# Designing a minibinder for the H15 domain of histone H1

The target is the H15 domain of early embryonic histone H1 from *Strongylocentrotus purpuratus*.

Target sequence: AHPPAAEMVATAITELKDRNGSSLQAIKKYIATNFDVQMDRQLLFIKRALKSGVEKGKLVQTKGKGASGSFKVNV

Starting binder: SRLEEFLRFLEEEDPEMAALAAYARRTRLRSGRAASALARDPGFREEFLRMAREDGVEEAMGVLDEMNRLQ

The two are predicted to dock like this:
């Protein structure tokens, strides 16, 4: 079992601690390594969580557009 | 079909899930990647339901929209 995608994303960004934000690929790899998920299935939900987080102001997209690019937690 | 079975399941759960099912029917998911995943991947259905329950039905609708856009 694993947490919801929004929670996994927030955890990944927090733990990666990239100063300029964490890329989708870094977030994806962190989640695949640290949670019991099947990434082929989970990737869509992760991308949705990133987009929704930016739309809701919980995340900031520091580079790129859409689900591509880099993301930070908004403080 | 399995898609129709899943949508009927949603309709019987509660009003918010019924609204999600109505949304799915209106968007005509019959031939997209979303319809295929919902029909043939039980794990995807579980994650979709979980998102609808925990993050809200609007988030699940967003997943359907995103999958349709990627076709």
């Amino acid at each position: 079992a694993h947490p919801p995608a929004a929670e996994m994303v927030a955890t990944a960004i927090t733990e990666l601690k990239d100063r300029n934000g964490s890329s989708l690929q870094a977030i994806k790899k962190y989640i695949a390594t640290n949670f019991d998920v099947q990434m082929d299935r989970q990737l869509l939900f992760i991308k949705r969580a990133l987009k929704s987080g930016v739309e809701k102001g919980k995340l900031v997209q520091t580079k790129g557009k859409g689900a591509s690019g880099s993301f930070k937690v908004n403080v | 079909s399995r898609l129709e079975e899943f949508l009927r399941f949603l309709e019987e759960e509660d009003p918010e899930m019924a609204a999600l099912a109505a949304y799915a029917r209106r968007t005509r998911l019959r031939s997209g990647r979303a319809a295929s995943a919902l029909a043939r991947d039980p794990g995807f259905r579980e994650e979709f339901l979980r998102m609808a329950r925990e993050d809200g039905v609007e988030e699940a609708m967003g997943v359907l929209d995103e999958m349709n856009r990627l076709q």

All structures and binding effects described here, however plausible, are computed rather than measured.

## Trial 1: E66Q

The swap E66Q, in binder helix 5, slightly increases predicted affinity. The glutamate forms a salt bridge with target K51 and rests against target L44. Glutamine gives up the bridge, keeps L44 and also meets target R48, which suggests that this charge pair is dispensable. The variant becomes the running best.

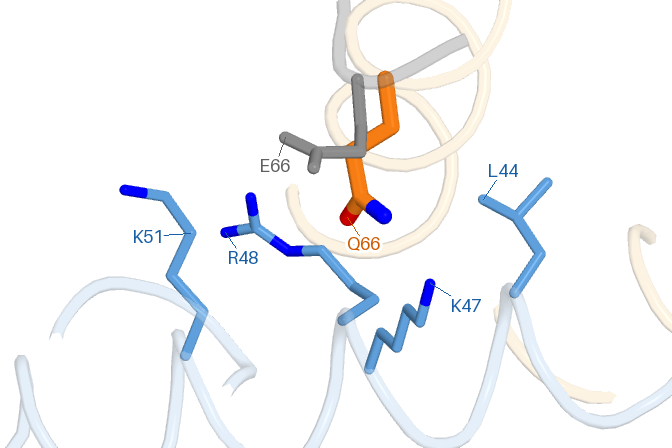
E66Q is shown with the old side chain in gray, the new one in orange and target L44, K47, R48 and K51 in blue. These views use one predicted model apiece and draw its polar contacts as dashes; some don't hold up in repeat predictions, and the text doesn't count them.

## Trial 2: G43W

With G43W in helix 4, predicted binding is essentially unchanged. Glycine only grazes target R41, whereas tryptophan lies against target R41, Q42 and F45. Binder E47 meanwhile trades its contact with R41 for a hydrogen bond to Q42. The added contact brings no clear benefit, and glycine stays.

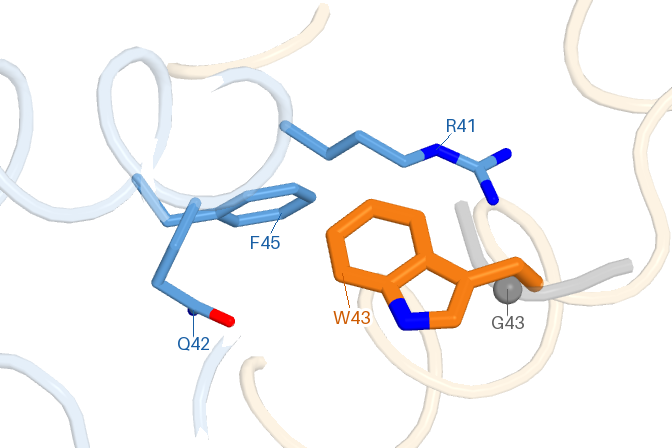
G43W is shown beside target R41, Q42 and F45.

## Trial 3: R50H

The design carrying R50H, also in helix 4, ranks lower. Arginine donates a hydrogen bond to the backbone of target H2. The shorter histidine may be unable to reach that far, but the variant cannot be placed reliably on the target, so its contacts are unknown. Arginine is retained.

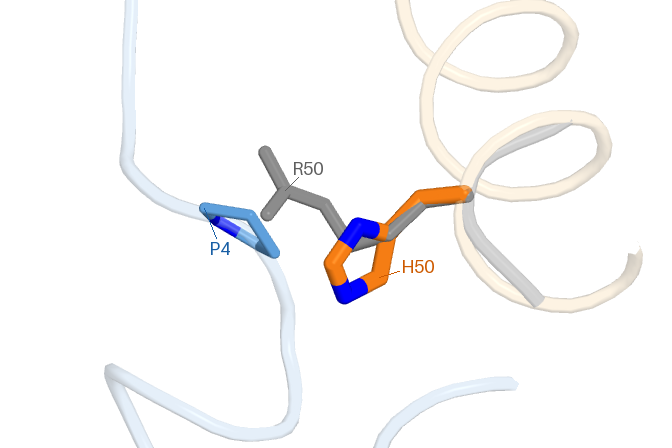
R50H is shown near target P4, with the old binder laid onto the new pose.

## Trial 4: E59D

E59D, in helix 5, is predicted to improve binding. Glutamate forms salt bridges with target R48 and K56 and a hydrogen bond to target S52. Aspartate preserves the links to K56 and S52 but simply rests against R48. Pairing with that arginine's charge thus appears unnecessary here, although the contacts do not show why the shorter acid does better. The swap is carried forward.

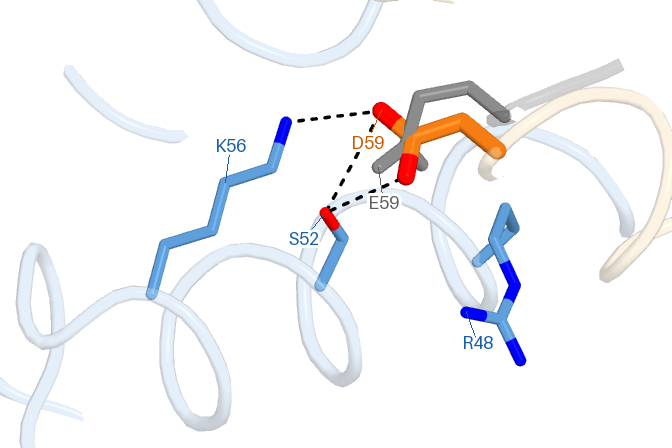
E59D is shown with target R48, S52 and K56.

## Trial 5: V63Y

Predicted affinity decreases sharply with V63Y in helix 5. Valine sits against target L44, F45 and R48, a largely nonpolar surface suited to a compact, branched side chain. No dependable binding arrangement emerges for tyrosine, whose ring is plausibly too large for the space. The running best keeps valine.

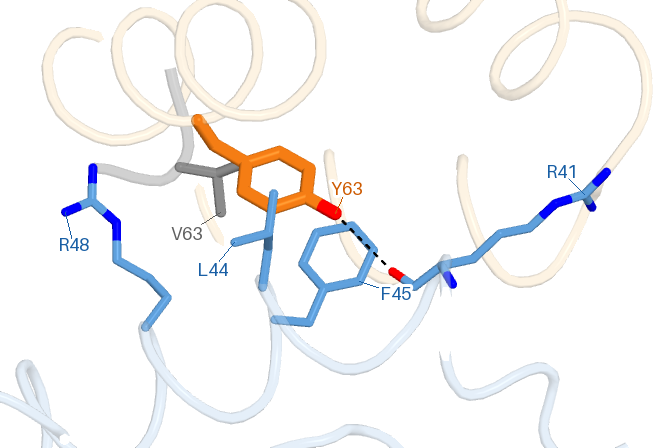
V63Y is shown among target R41, L44, F45 and R48.

## Trial 6: A34G and D55E

Together, A34G in helix 3 and D55E in helix 4 rank slightly higher. Binder position 34 has no lasting contact with the target in either form, and both acids at position 55 merely brush target P4, A6 and K56. Elsewhere, binder F44 gains contact with target R41, binder R50 exchanges packing against target H2 for a hydrogen bond to its backbone, and binder E54 leaves target P4. Neither swap can be credited alone, and both enter the running best.

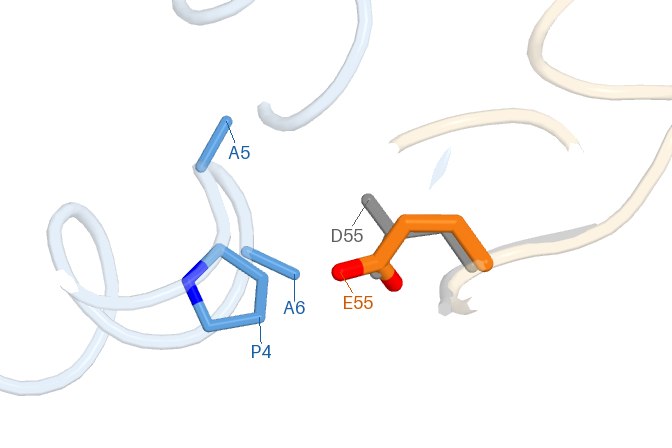
D55E is shown near target P4, A5 and A6.

## Trial 7: E47S

The E47S variant, altered in helix 4, is predicted to bind worse. Glutamate hydrogen-bonds to target H2 while lying along target R41 and F45. Serine keeps F45 and finds a hydrogen bond to target Q42, but loses H2 and R41. Glutamate's length probably matters because it spans the target's N-terminal loop and the neighboring helix. The swap is dropped.

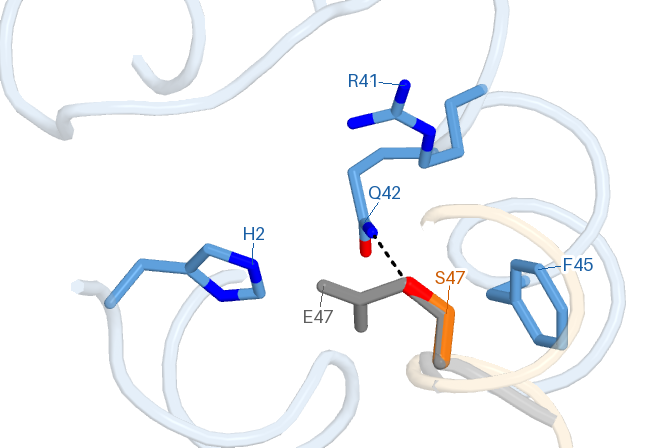
E47S is shown with target H2, R41, Q42 and F45.

## Trial 8: D59M

Predicted affinity increases with D59M in helix 5. Aspartate's salt bridge to target K56 and hydrogen bond to target S52 disappear. Methionine instead lies across target R48, A49 and S52, and its backbone hydrogen-bonds to R48. Binder E55 also settles against target P4 and A5, bonding to the backbone of A5. This stretch of target helix seems to reward nonpolar coverage more than charge pairing. Methionine joins the running best.

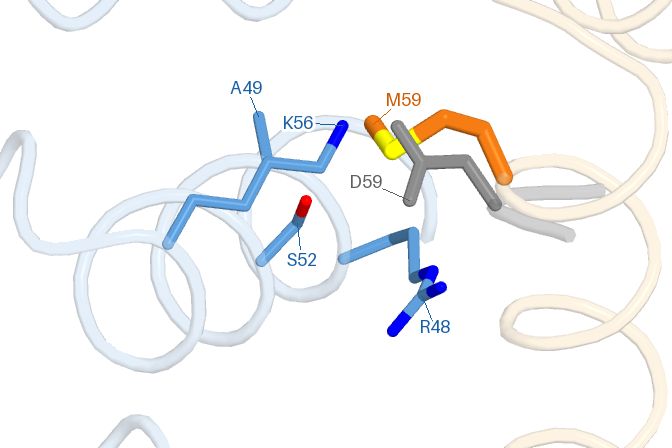
D59M is shown beside target R48, A49, S52 and K56.

## Trial 9: V63F

V63F, in helix 5, is predicted to impair binding severely. Valine now contacts target F45 and R48, and phenylalanine adds target L44. Around it, however, binder E47 loses its hydrogen bond to target H2, binder M51 leaves R48, and binder E55 leaves target P4. New contacts with target Q42 and P3 do not compensate. As with tyrosine, the likely trouble is a bulky ring that disturbs the surrounding fit. Valine stays.

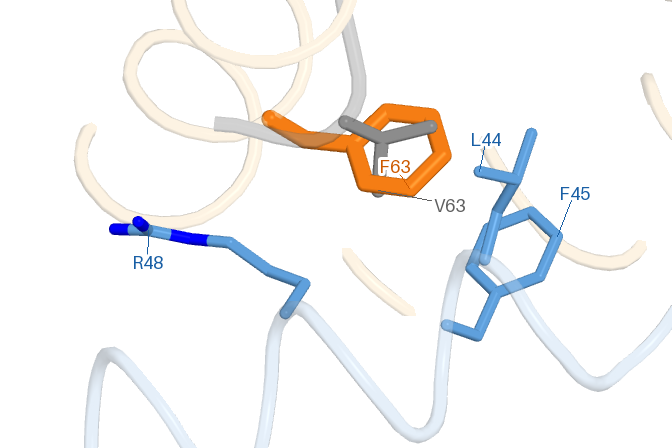
V63F is shown with target L44, F45 and R48.

## Trial 10: E55Q

With E55Q in helix 4, the design ranks lower. Glutamate nestles against target P4 and A5 and hydrogen-bonds to the backbone of target A5 and A6. Glutamine holds P4 and A6 but loses A5, and binder M59 slips off target A49. Backbone NH groups are exposed at the start of a helix, so a negatively charged carboxylate probably caps this site better than a neutral amide. Glutamate is kept.

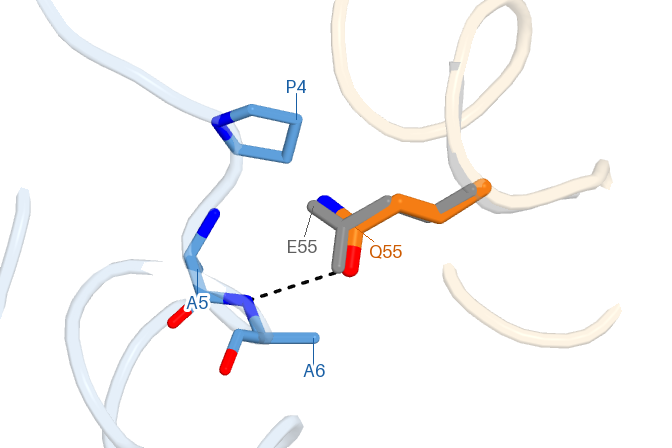
E55Q is shown next to target P4, A5 and A6.

## Trial 11: M51F

The helix 4 swap M51F decreases predicted affinity. Methionine contacts target F45 and R48, and phenylalanine keeps both while extending to target A5. Yet binder E55 no longer rests on target P4 and A5, and the backbone of binder E58 loses its hydrogen bond to R48. The rigid ring may displace neighbors that flexible methionine accommodates. The running best is unchanged.

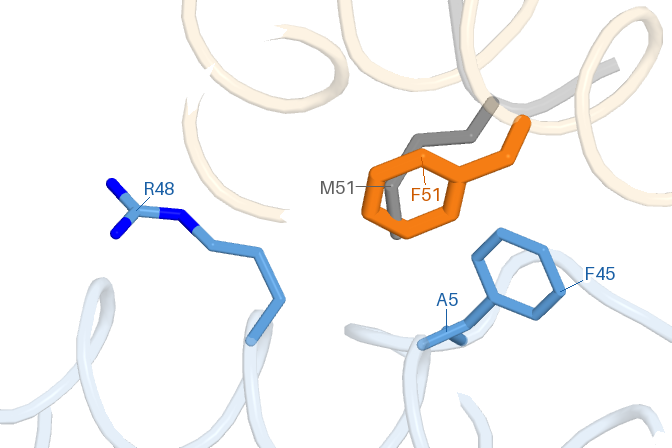
M51F is shown with target A5, F45 and R48.

## Trial 12: M59Q

M59Q, in helix 5, gives a design predicted to bind far worse. Glutamine hydrogen-bonds to target R48 and S52 and still leans on R48, but lacks methionine's packing against target A49 and S52. Binder E55 also loses its hold on target P4 and A5. Since the two side chains are similar in size, methionine's nonpolar character is the likely advantage, and it remains in place.

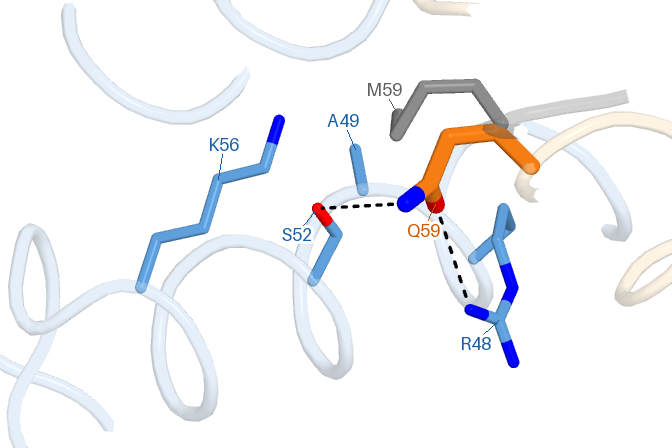
M59Q is shown beside target R48, A49, S52 and K56.

## Trial 13: R50E and M51F

The combination of R50E and M51F, both in helix 4, ranks far lower. Beforehand, binder R50 rests on target H2 and binder M51 on target F45 and R48. Afterward, the modelled complex is too uncertain to assign contacts. M51F alone is less damaging, which suggests that replacing arginine with an acid adds to the harm, at least in this pairing. Neither swap is kept.

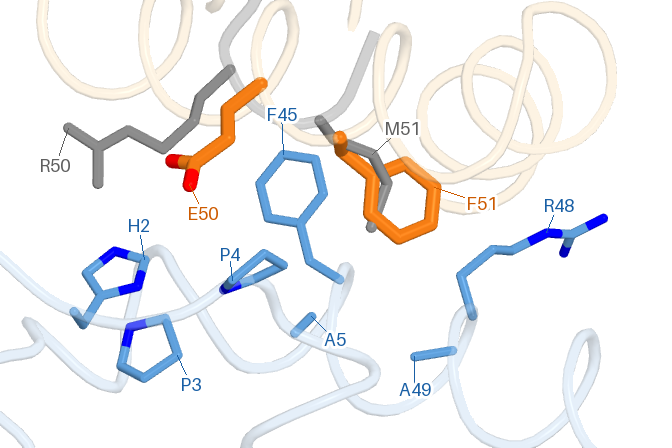
R50E and M51F are shown with target H2, P3, P4, A5, F45, R48 and A49.

## Trial 14: F44Y

F44Y, in helix 4, is predicted to impair binding. Phenylalanine fits against target R41, L44 and F45, while tyrosine misses L44. Binder E47 also leaves F45 and bonds to target Q42, and binder M51 and E58 lose their interactions with target R48. Accommodating the polar hydroxyl may shift the ring and its helix. Phenylalanine is retained.

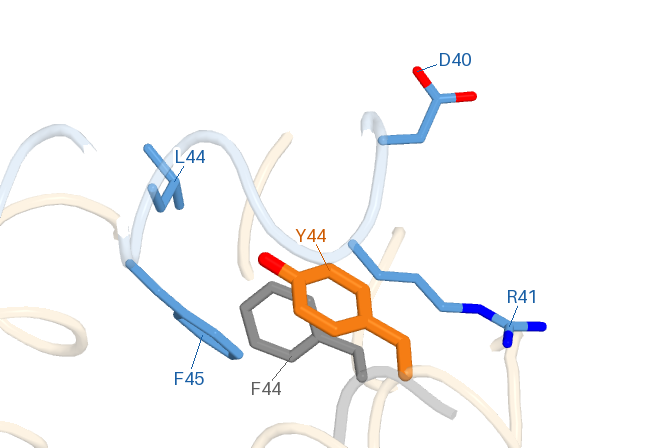
F44Y is shown among target D40, R41, L44 and F45.

## Trial 15: G62D

Predicted affinity decreases greatly with G62D in helix 5. Glycine makes only glancing contact with target R48, and the aspartate variant has no trustworthy placement. Although an acid near arginine could form a salt bridge, there may be too little room for this side chain. Glycine stays.

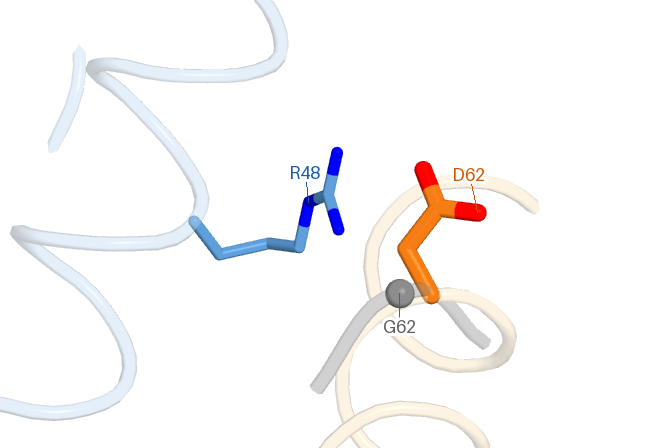
G62D is shown near target R48.

## The final design

The best design overall carries A34G, D55E, E59M (by way of aspartate) and E66Q. It is predicted to bind far better than the starting binder, and its interface is modelled with confidence.

Final sequence: SRLEEFLRFLEEEDPEMAALAAYARRTRLRSGRGASALARDPGFREEFLRMAREEGVEMAMGVLDQMNRLQ

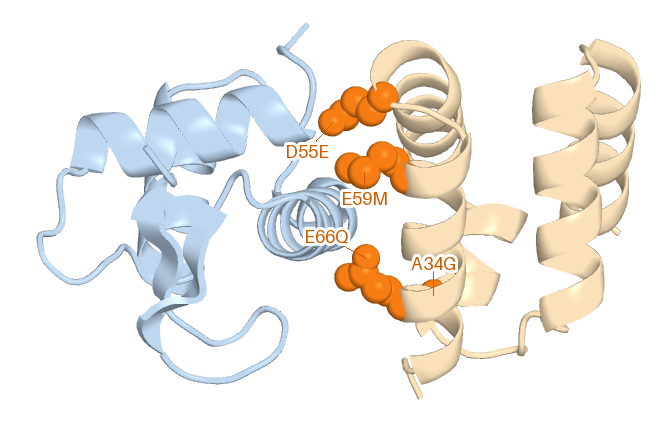
The whole final complex is shown with the target in pale blue, the binder in pale orange and the side chains that differ from the start as orange spheres.

## What this target wants from a binder

The predictions favor a closely fitted nonpolar core on binder helices 4 and 5. Binder F44, F48, M51 and V63 gather around target F45, while binder M59 covers target R48, A49 and S52. Among the residues tried, the preferences are phenylalanine at 44, flexible methionine at 51 and 59, and compact valine at 63.

At the rim, the predictions favor long polar side chains: binder E47 and R50 to reach target H2, and binder E55 to cap the backbone of target A5 and A6. Glutamine has a slight edge over glutamate at binder position 66.

The binder changes to avoid are aromatic rings at 51 or 63, tyrosine at 44, aspartate at 62, polar residues at 59, shorter side chains at 47 or 50, and loss of the charge at 55. Although this target surface is rich in arginine and lysine, the predictions favor giving up the salt bridges at binder positions 59 and 66, and they favor added contact only where the surrounding fit survives.